The binder covers a surface made of an exposed strand edge, the face of the adjoining sheet, and helices that mix hydrophobic side chains with glutamates. This surface belongs to a bacterial HicB family antitoxin from a type II toxin-antitoxin system. All structures and binding effects described here are computed, and none is measured.

Target sequence: MTTKSRPKSLRLTAEVWKEGSMYTAYCRELDLASCGRTIEEAWNNLREVFQIFLKETSQKGTLKELLAEAGLMDQGDRIGRPEHFIGHLELPLPS

Starting minibinder, 75 residues: MREPKYLIFIIYVDGKIKGLLAINADPPELYAIAAYNRKLFEFYKEKLKEGKSPEEIFKEYLEENGLEGEVREIR

The predicted pose of the binder on its target:
Amino acid sequence: MTTKSRPKSLRLTAEVWKEGSMYTAYCRELDLASCGRTIEEAWNNLREVFQIFLKETSQKGTLKELLAEAGLMDQGDRIGRPEHFIGHLELPLPS
Amino acid sequence: MREPKYLIFIIYVDGKIKGLLAINADPPELYAIAAYNRKLFEFYKEKLKEGKSPEEIFKEYLEENGLEGEVREIR
């Protein structure tokens, strides 16, 4: 019998924007946010809190359930939101 | 010199983590706030501007929302 490899990664989305003198980073799938003095700092802080989240939820035995509640599904080589398309729309403003 | 990297504030509902906030504890005057739970994150950002301590803010959040939680240190 052969089995497929377990997923090796978790795919999330993140966006970063400026709010006053700070940048805010946000991951919609897990409702995860961070801030920082630069885009890079906000991004790295988001990654770090995610790593803490993974550790804590894994230790409690609740990680799989929480990922499923967030709509993150086994997609073969990774866990992620299925049929997830991201883009920007550019629309004219009315006169 | 050993120091905790973060103070970790965890909220539980029915034994599941439903909120997690990590606040940089070194140096204490410079916070990099990162949270699992946007509502908790925004509450902290607002209350820190008011000069409240991270622990005070957590207690207030738990009381306002009828929640249970704990504080931990991690590196």

Binder Ile33, Ala35 and Asn37 pair through backbone hydrogen bonds with target Cys35, Ala33 and Asp31. The binder's sheet meets the target's helices, while its first helix lies against the target's sheet. Each round makes substitutions in the parent, meaning the best design so far.

## Round 1: I33T and N37R

The predicted verdict on I33T with N37R is improved binding. Both binder positions keep their backbone hydrogen bonds, and Arg37 adds a salt bridge to target Asp31, which neutral asparagine cannot form. That charge pair is a plausible source of the gain, although the two substitutions are not separated here. Both carry forward.

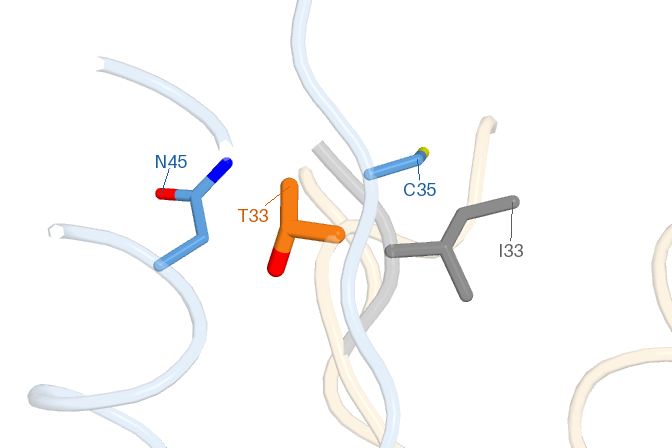
I33T beside target Cys35 and Asn45, with the old side chain gray, the new one orange and target residues blue. Each close-up shows one of several predicted models, with close polar atoms joined by dashes; the text follows the consensus of the predictions, so the two can differ.

## Round 2: I17L and T33I

I17L with T33I is expected to leave the binder holding the target much more tightly. On the binder's second strand, Ile17 touches target Glu56 and Thr57, whereas Leu17 reaches Phe53 and Thr57, a more hydrophobic pairing. Restored binder Ile33 keeps its backbone bond and touches target Asn45, and binder Tyr12 gains a hydrogen bond to target Glu56. Either substitution may contribute, and the new parent differs from the start by I17L and N37R.

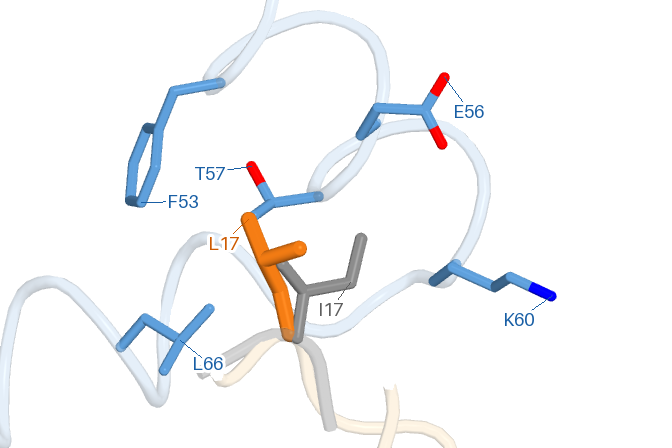
I17L among target Phe53, Glu56, Thr57, Lys60 and Leu66.

## Round 3: A35S and R38I

Modelling A35S with R38I suggests much poorer binding. The backbone bond from binder position 35 shifts from target Ala33 to Leu32, and binder Ile33 loses its bond to target Cys35. In the binder's helix, Arg38 lies against target Trp17, Tyr26 and Ala33, of which the shorter isoleucine retains only Tyr26. Disturbed strand pairing and reduced packing may both matter. The parent stays.

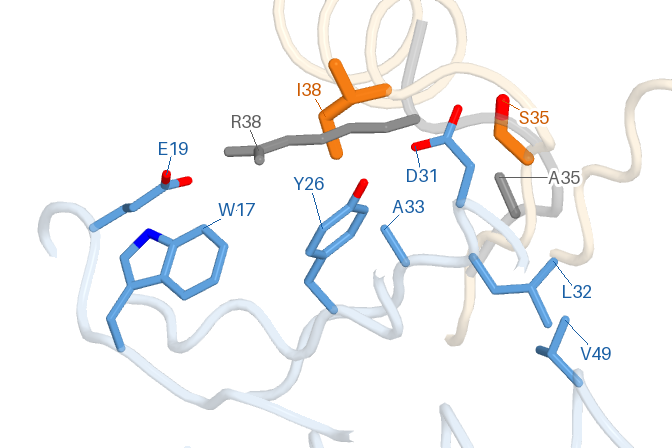
R38I and A35S with target Trp17, Tyr26, Asp31, Leu32 and Ala33.

## Round 4: Y6R and A35Y

If you make Y6R and A35Y, predicted binding drops sharply. In the parent, binder Tyr6 hydrogen-bonds to target Glu48, and binder Ala35 pairs with target Ala33. The variant cannot be placed reliably, so its contacts are unknown. A tyrosine ring may crowd the paired strands, but losing Tyr6 could also count. Neither substitution is kept.

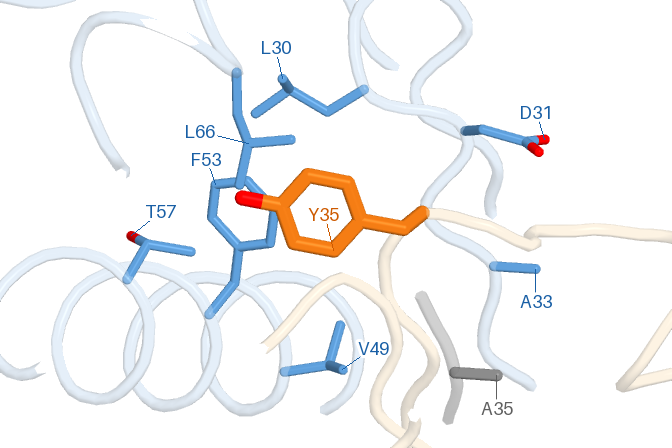
A35Y laid onto the parent's pose, near target Asp31, Ala33, Val49 and Phe53.

## Round 5: A32L and A35D

The affinity of the A32L and A35D variant is estimated to be far below the parent's. Binder Ala32, in a loop, only grazes target Cys35, while binder Ala35 sits at the centre of the strand pairing. No dependable pose emerges. Burying an aspartate's charge there could be costly, though leucine's part is unresolved. Both are discarded.

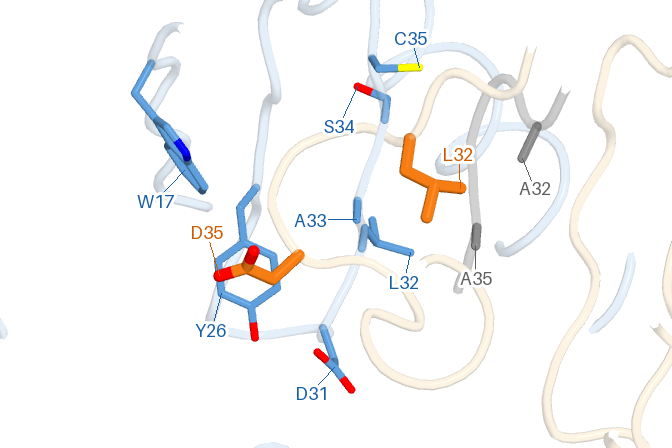
A35D and A32L overlaid on the parent's pose, along target Asp31 to Cys35.

## Round 6: A32L and A35F

For A32L with A35F, the computed verdict is much weaker binding. Again there is no trustworthy arrangement to compare with the parent's strand pairing. Phenylalanine is uncharged, so if binder position 35 is responsible, size is a more general explanation than charge. The parent is unchanged.

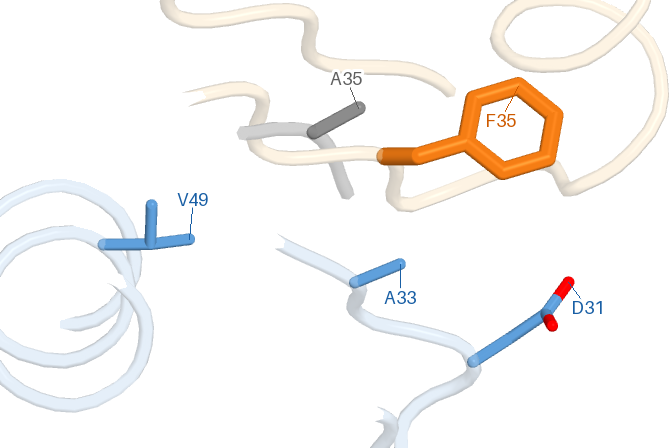
A35F with target Asp31, Ala33 and Val49.

## Round 7: L20F

L20F is predicted to leave the binder attached less tightly. Binder Leu20, on the second strand, touches target Ile52, and phenylalanine extends this to Val49 and Phe53. Other contacts rearrange: binder Lys18 replaces Lys16 as the partner of target Glu69, and binder Tyr12 loses its hydrogen bond to target Glu56. The larger ring may gain local packing at the expense of the wider fit, so leucine stays.

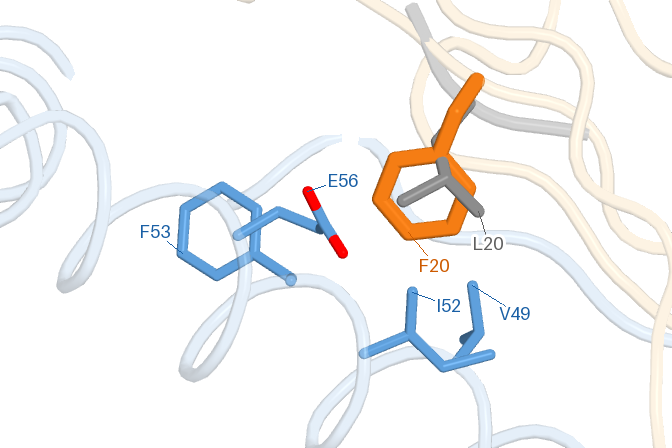
L20F against target Val49, Ile52, Phe53 and Glu56.

## Round 8: L20Y and R72K

The calculation for L20Y with R72K points to far poorer binding. Binder Tyr20 trades target Ile52 for Val49 and Phe53 and hydrogen-bonds to the Val49 backbone, while binder Leu17 loses target Phe53 and Thr57. Binder Lys72 preserves arginine's salt bridge to target Glu56. As in round 7, a ring at position 20 may unsettle its neighbours, though R72K could share the cost. Neither carries forward.

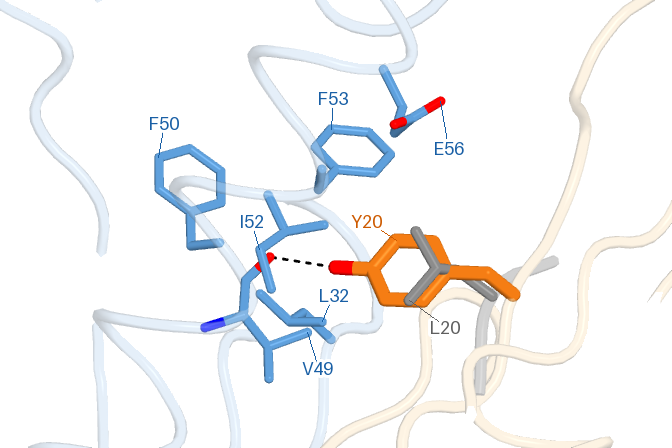
L20Y near target Val49, Phe50, Ile52 and Phe53.

## Round 9: Y6I and Y36W

Make Y6I and Y36W, and modelled binding stays about level. Binder Ile6 gives up tyrosine's hydrogen bond to target Glu48. On the binder's third strand, Trp36 retains target Leu32 and Phe53, reaches Leu66, and exchanges packing against Leu30 for a hydrogen bond to its backbone. The substitutions may each be neutral or may offset one another. The parent is retained.

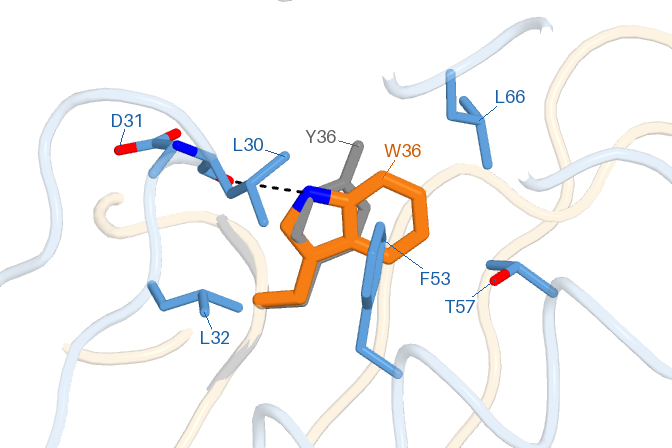
Y36W among target Leu30, Leu32, Phe53 and Leu66.

## Round 10: K16E and R37L

With K16E and R37L, estimated affinity is much lower than the parent's. Binder Lys16 normally forms salt bridges with target Glu65 and Glu69, as binder Arg37 does with target Asp31. The variant has no reliable pose. Reversing one positive charge and removing another plausibly suits this acidic surface poorly, and both substitutions are dropped.

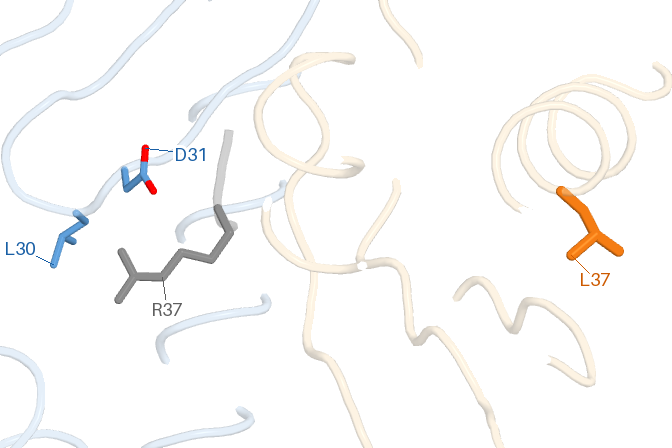
R37L superimposed on the parent's pose, beside target Leu30 and Asp31.

## Round 11: A34D and Y36S

The modelled verdict on A34D with Y36S is greatly worsened binding. In the parent, binder Ala34 touches target Ser34 and Val49, and binder Tyr36 rests against target Leu30, Leu32 and Phe53. The variant's placement is uncertain, but serine is probably too small to cover that hydrophobic patch, and aspartate could repel target Glu48. The parent stands.

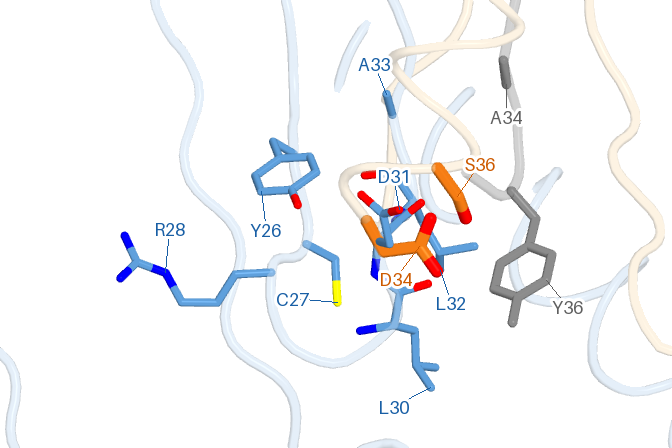
Y36S and A34D laid onto the parent's pose, with target Tyr26, Leu30, Leu32 and Ala33.

## Round 12: Y6F and A35L

Y6F with A35L is expected to leave the binder far more weakly bound. Phenylalanine lacks the hydroxyl that binder Tyr6 can offer target Glu48, and leucine puts a branched side chain opposite target Ala33. With no credible pose, the contacts cannot settle the cause, though crowding at binder position 35 fits the earlier rounds. Neither is adopted.

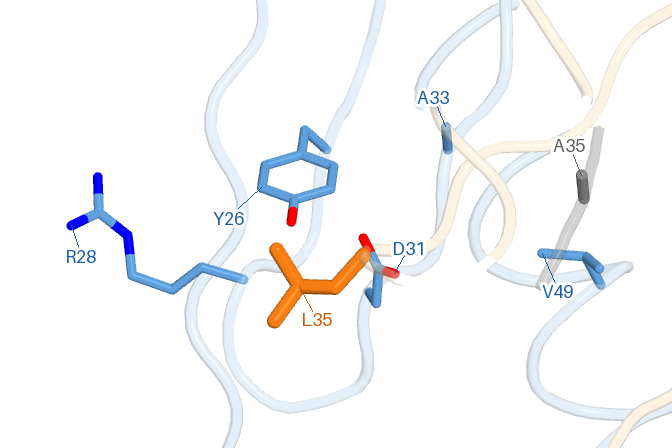
A35L set onto the parent's pose, near target Tyr26, Asp31, Ala33 and Val49.

## Round 13: A34R

Modelling A34R suggests better binding. Binder Ala34 touches target Ser34 and Val49. Arginine keeps the Val49 contact, hydrogen-bonds to target Asn45 and forms a salt bridge with Glu48. Its long chain appears to suit the site by crossing hydrophobic surface to reach polar partners. Binder Tyr31 also gains contacts with target Gly36, Arg37 and Glu41, while binder Tyr6 and Ile33 lose some packing. This variant becomes the parent.

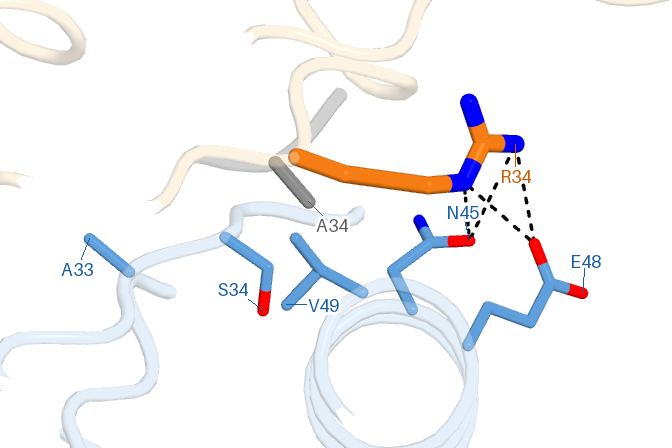
A34R with target Ser34, Asn45, Glu48 and Val49.

## Round 14: R37L

If you make R37L alone, computed binding falls steeply. Binder Arg37 holds target Asp31 through both a backbone hydrogen bond and a salt bridge, whereas the leucine variant finds no convincing pose. This single substitution shows that the side chain matters to the prediction, probably because its charge secures this end of the paired strands. Arginine stays.

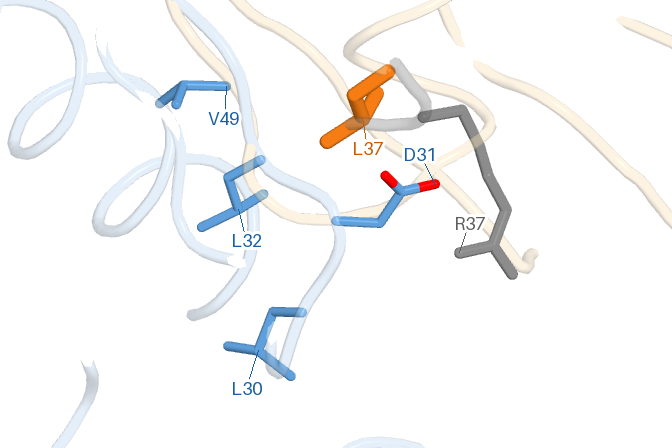
R37L overlaid on the parent's pose, with target Leu30, Asp31, Leu32 and Val49.

## Round 15: I8V and R37W

The I8V and R37W variant has an estimated affinity far below that of the parent. Binder Ile8, on the first strand, touches target Ile52, and valine offers less reach. Tryptophan cannot replace the charge that binder Arg37 presents to target Asp31. The pose is unresolved, but losing that salt bridge is a likely contributor. Both are set aside.

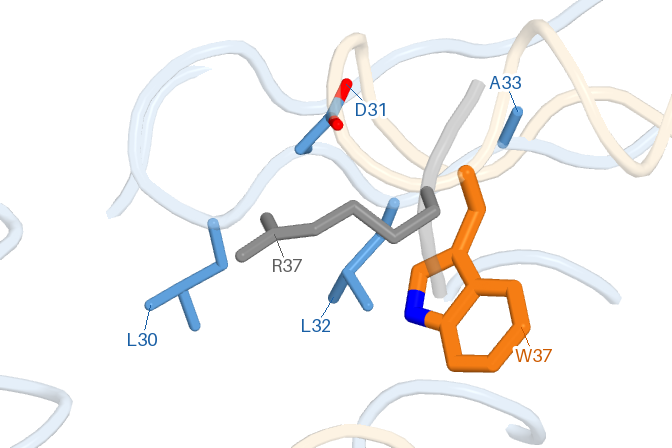
R37W placed on the parent's pose, along target Leu30 to Ala33.

## Round 16: R37K and F41L

For R37K with F41L, the predicted verdict is much worse binding. Binder Lys37 keeps the backbone bond to target Asp31 but makes no salt bridge, so arginine's reach and shape may matter along with its charge. In the binder's helix, Phe41 covers target Thr24, Ala33, Ser34 and Cys35, while leucine reaches only Ala33 and Ser34. Either loss could be responsible, and the parent remains.

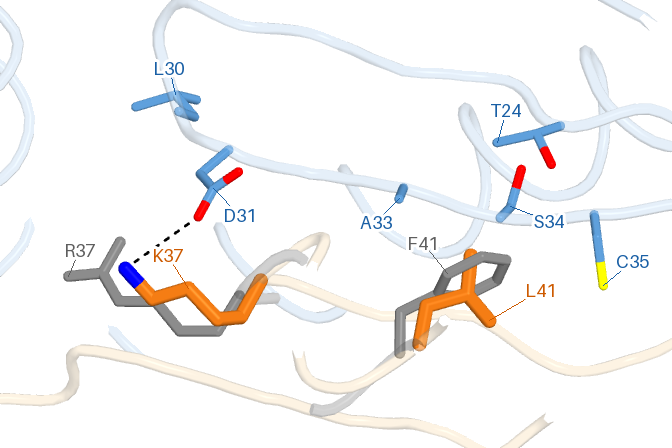
F41L and R37K with target Thr24, Asp31, Ala33, Ser34 and Cys35.

## Round 17: A35F

A35F alone is predicted to leave the binder gripping the target far less tightly. The parent's Ala35 pairs with target Ala33, but the variant cannot be positioned with confidence. Phenylalanine is therefore enough to cause a large loss without a second substitution, presumably because the paired strands leave little room for it. Alanine is kept.

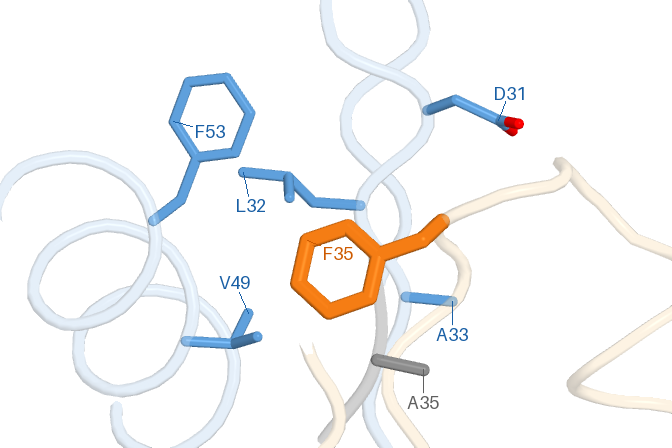
A35F laid onto the parent's pose, near target Leu32, Ala33, Val49 and Phe53.

## What the predictions favor

The best design is the round 13 variant, which carries I17L, A34R and N37R. Its modelled interface is confident, and its predicted binding is far better than that of the start.

Final sequence: MREPKYLIFIIYVDGKLKGLLAINADPPELYAIRAYRRKLFEFYKEKLKEGKSPEEIFKEYLEENGLEGEVREIR

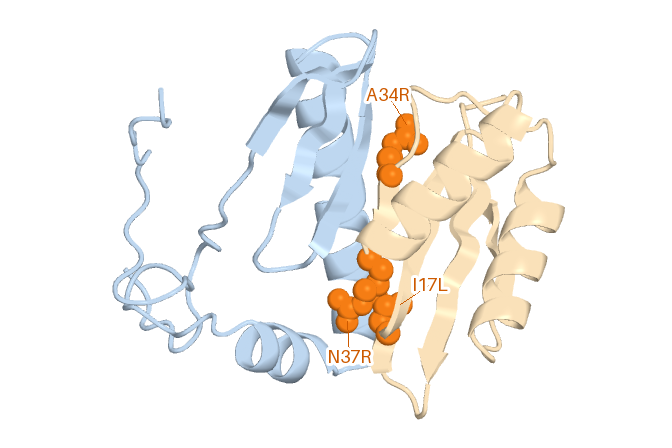
The whole final complex, with the target pale blue, the binder pale orange and the side chains changed by I17L, A34R and N37R as orange spheres.

The predictions favor a binder whose positions 33, 35 and 37 pair with the backbone of target Cys35, Ala33 and Asp31. Alanine is preferred at position 35: every variant with something larger there fares much worse, although only phenylalanine is tested alone. Arginine is favored at binder positions 34 and 37, where it reaches target Glu48 and Asp31. Binder Lys16, Lys45 and Arg72 meet further target glutamates, though their individual contributions are untested.

Around this pairing, the models favor hydrophobic side chains that fit without crowding. Binder Leu17 and Leu20 meet target Phe53 and Ile52, an aromatic residue at binder position 36 covers target Leu32 and Phe53, and binder Arg38 and Phe41 lie across the target's sheet. The predictions argue against bulk at binder position 35, rings at 20 and replacement of arginine at 37. With less certainty, because the evidence comes from paired substitutions, they also disfavor acidic residues at 16 and 34 and smaller side chains at 36, 38 and 41.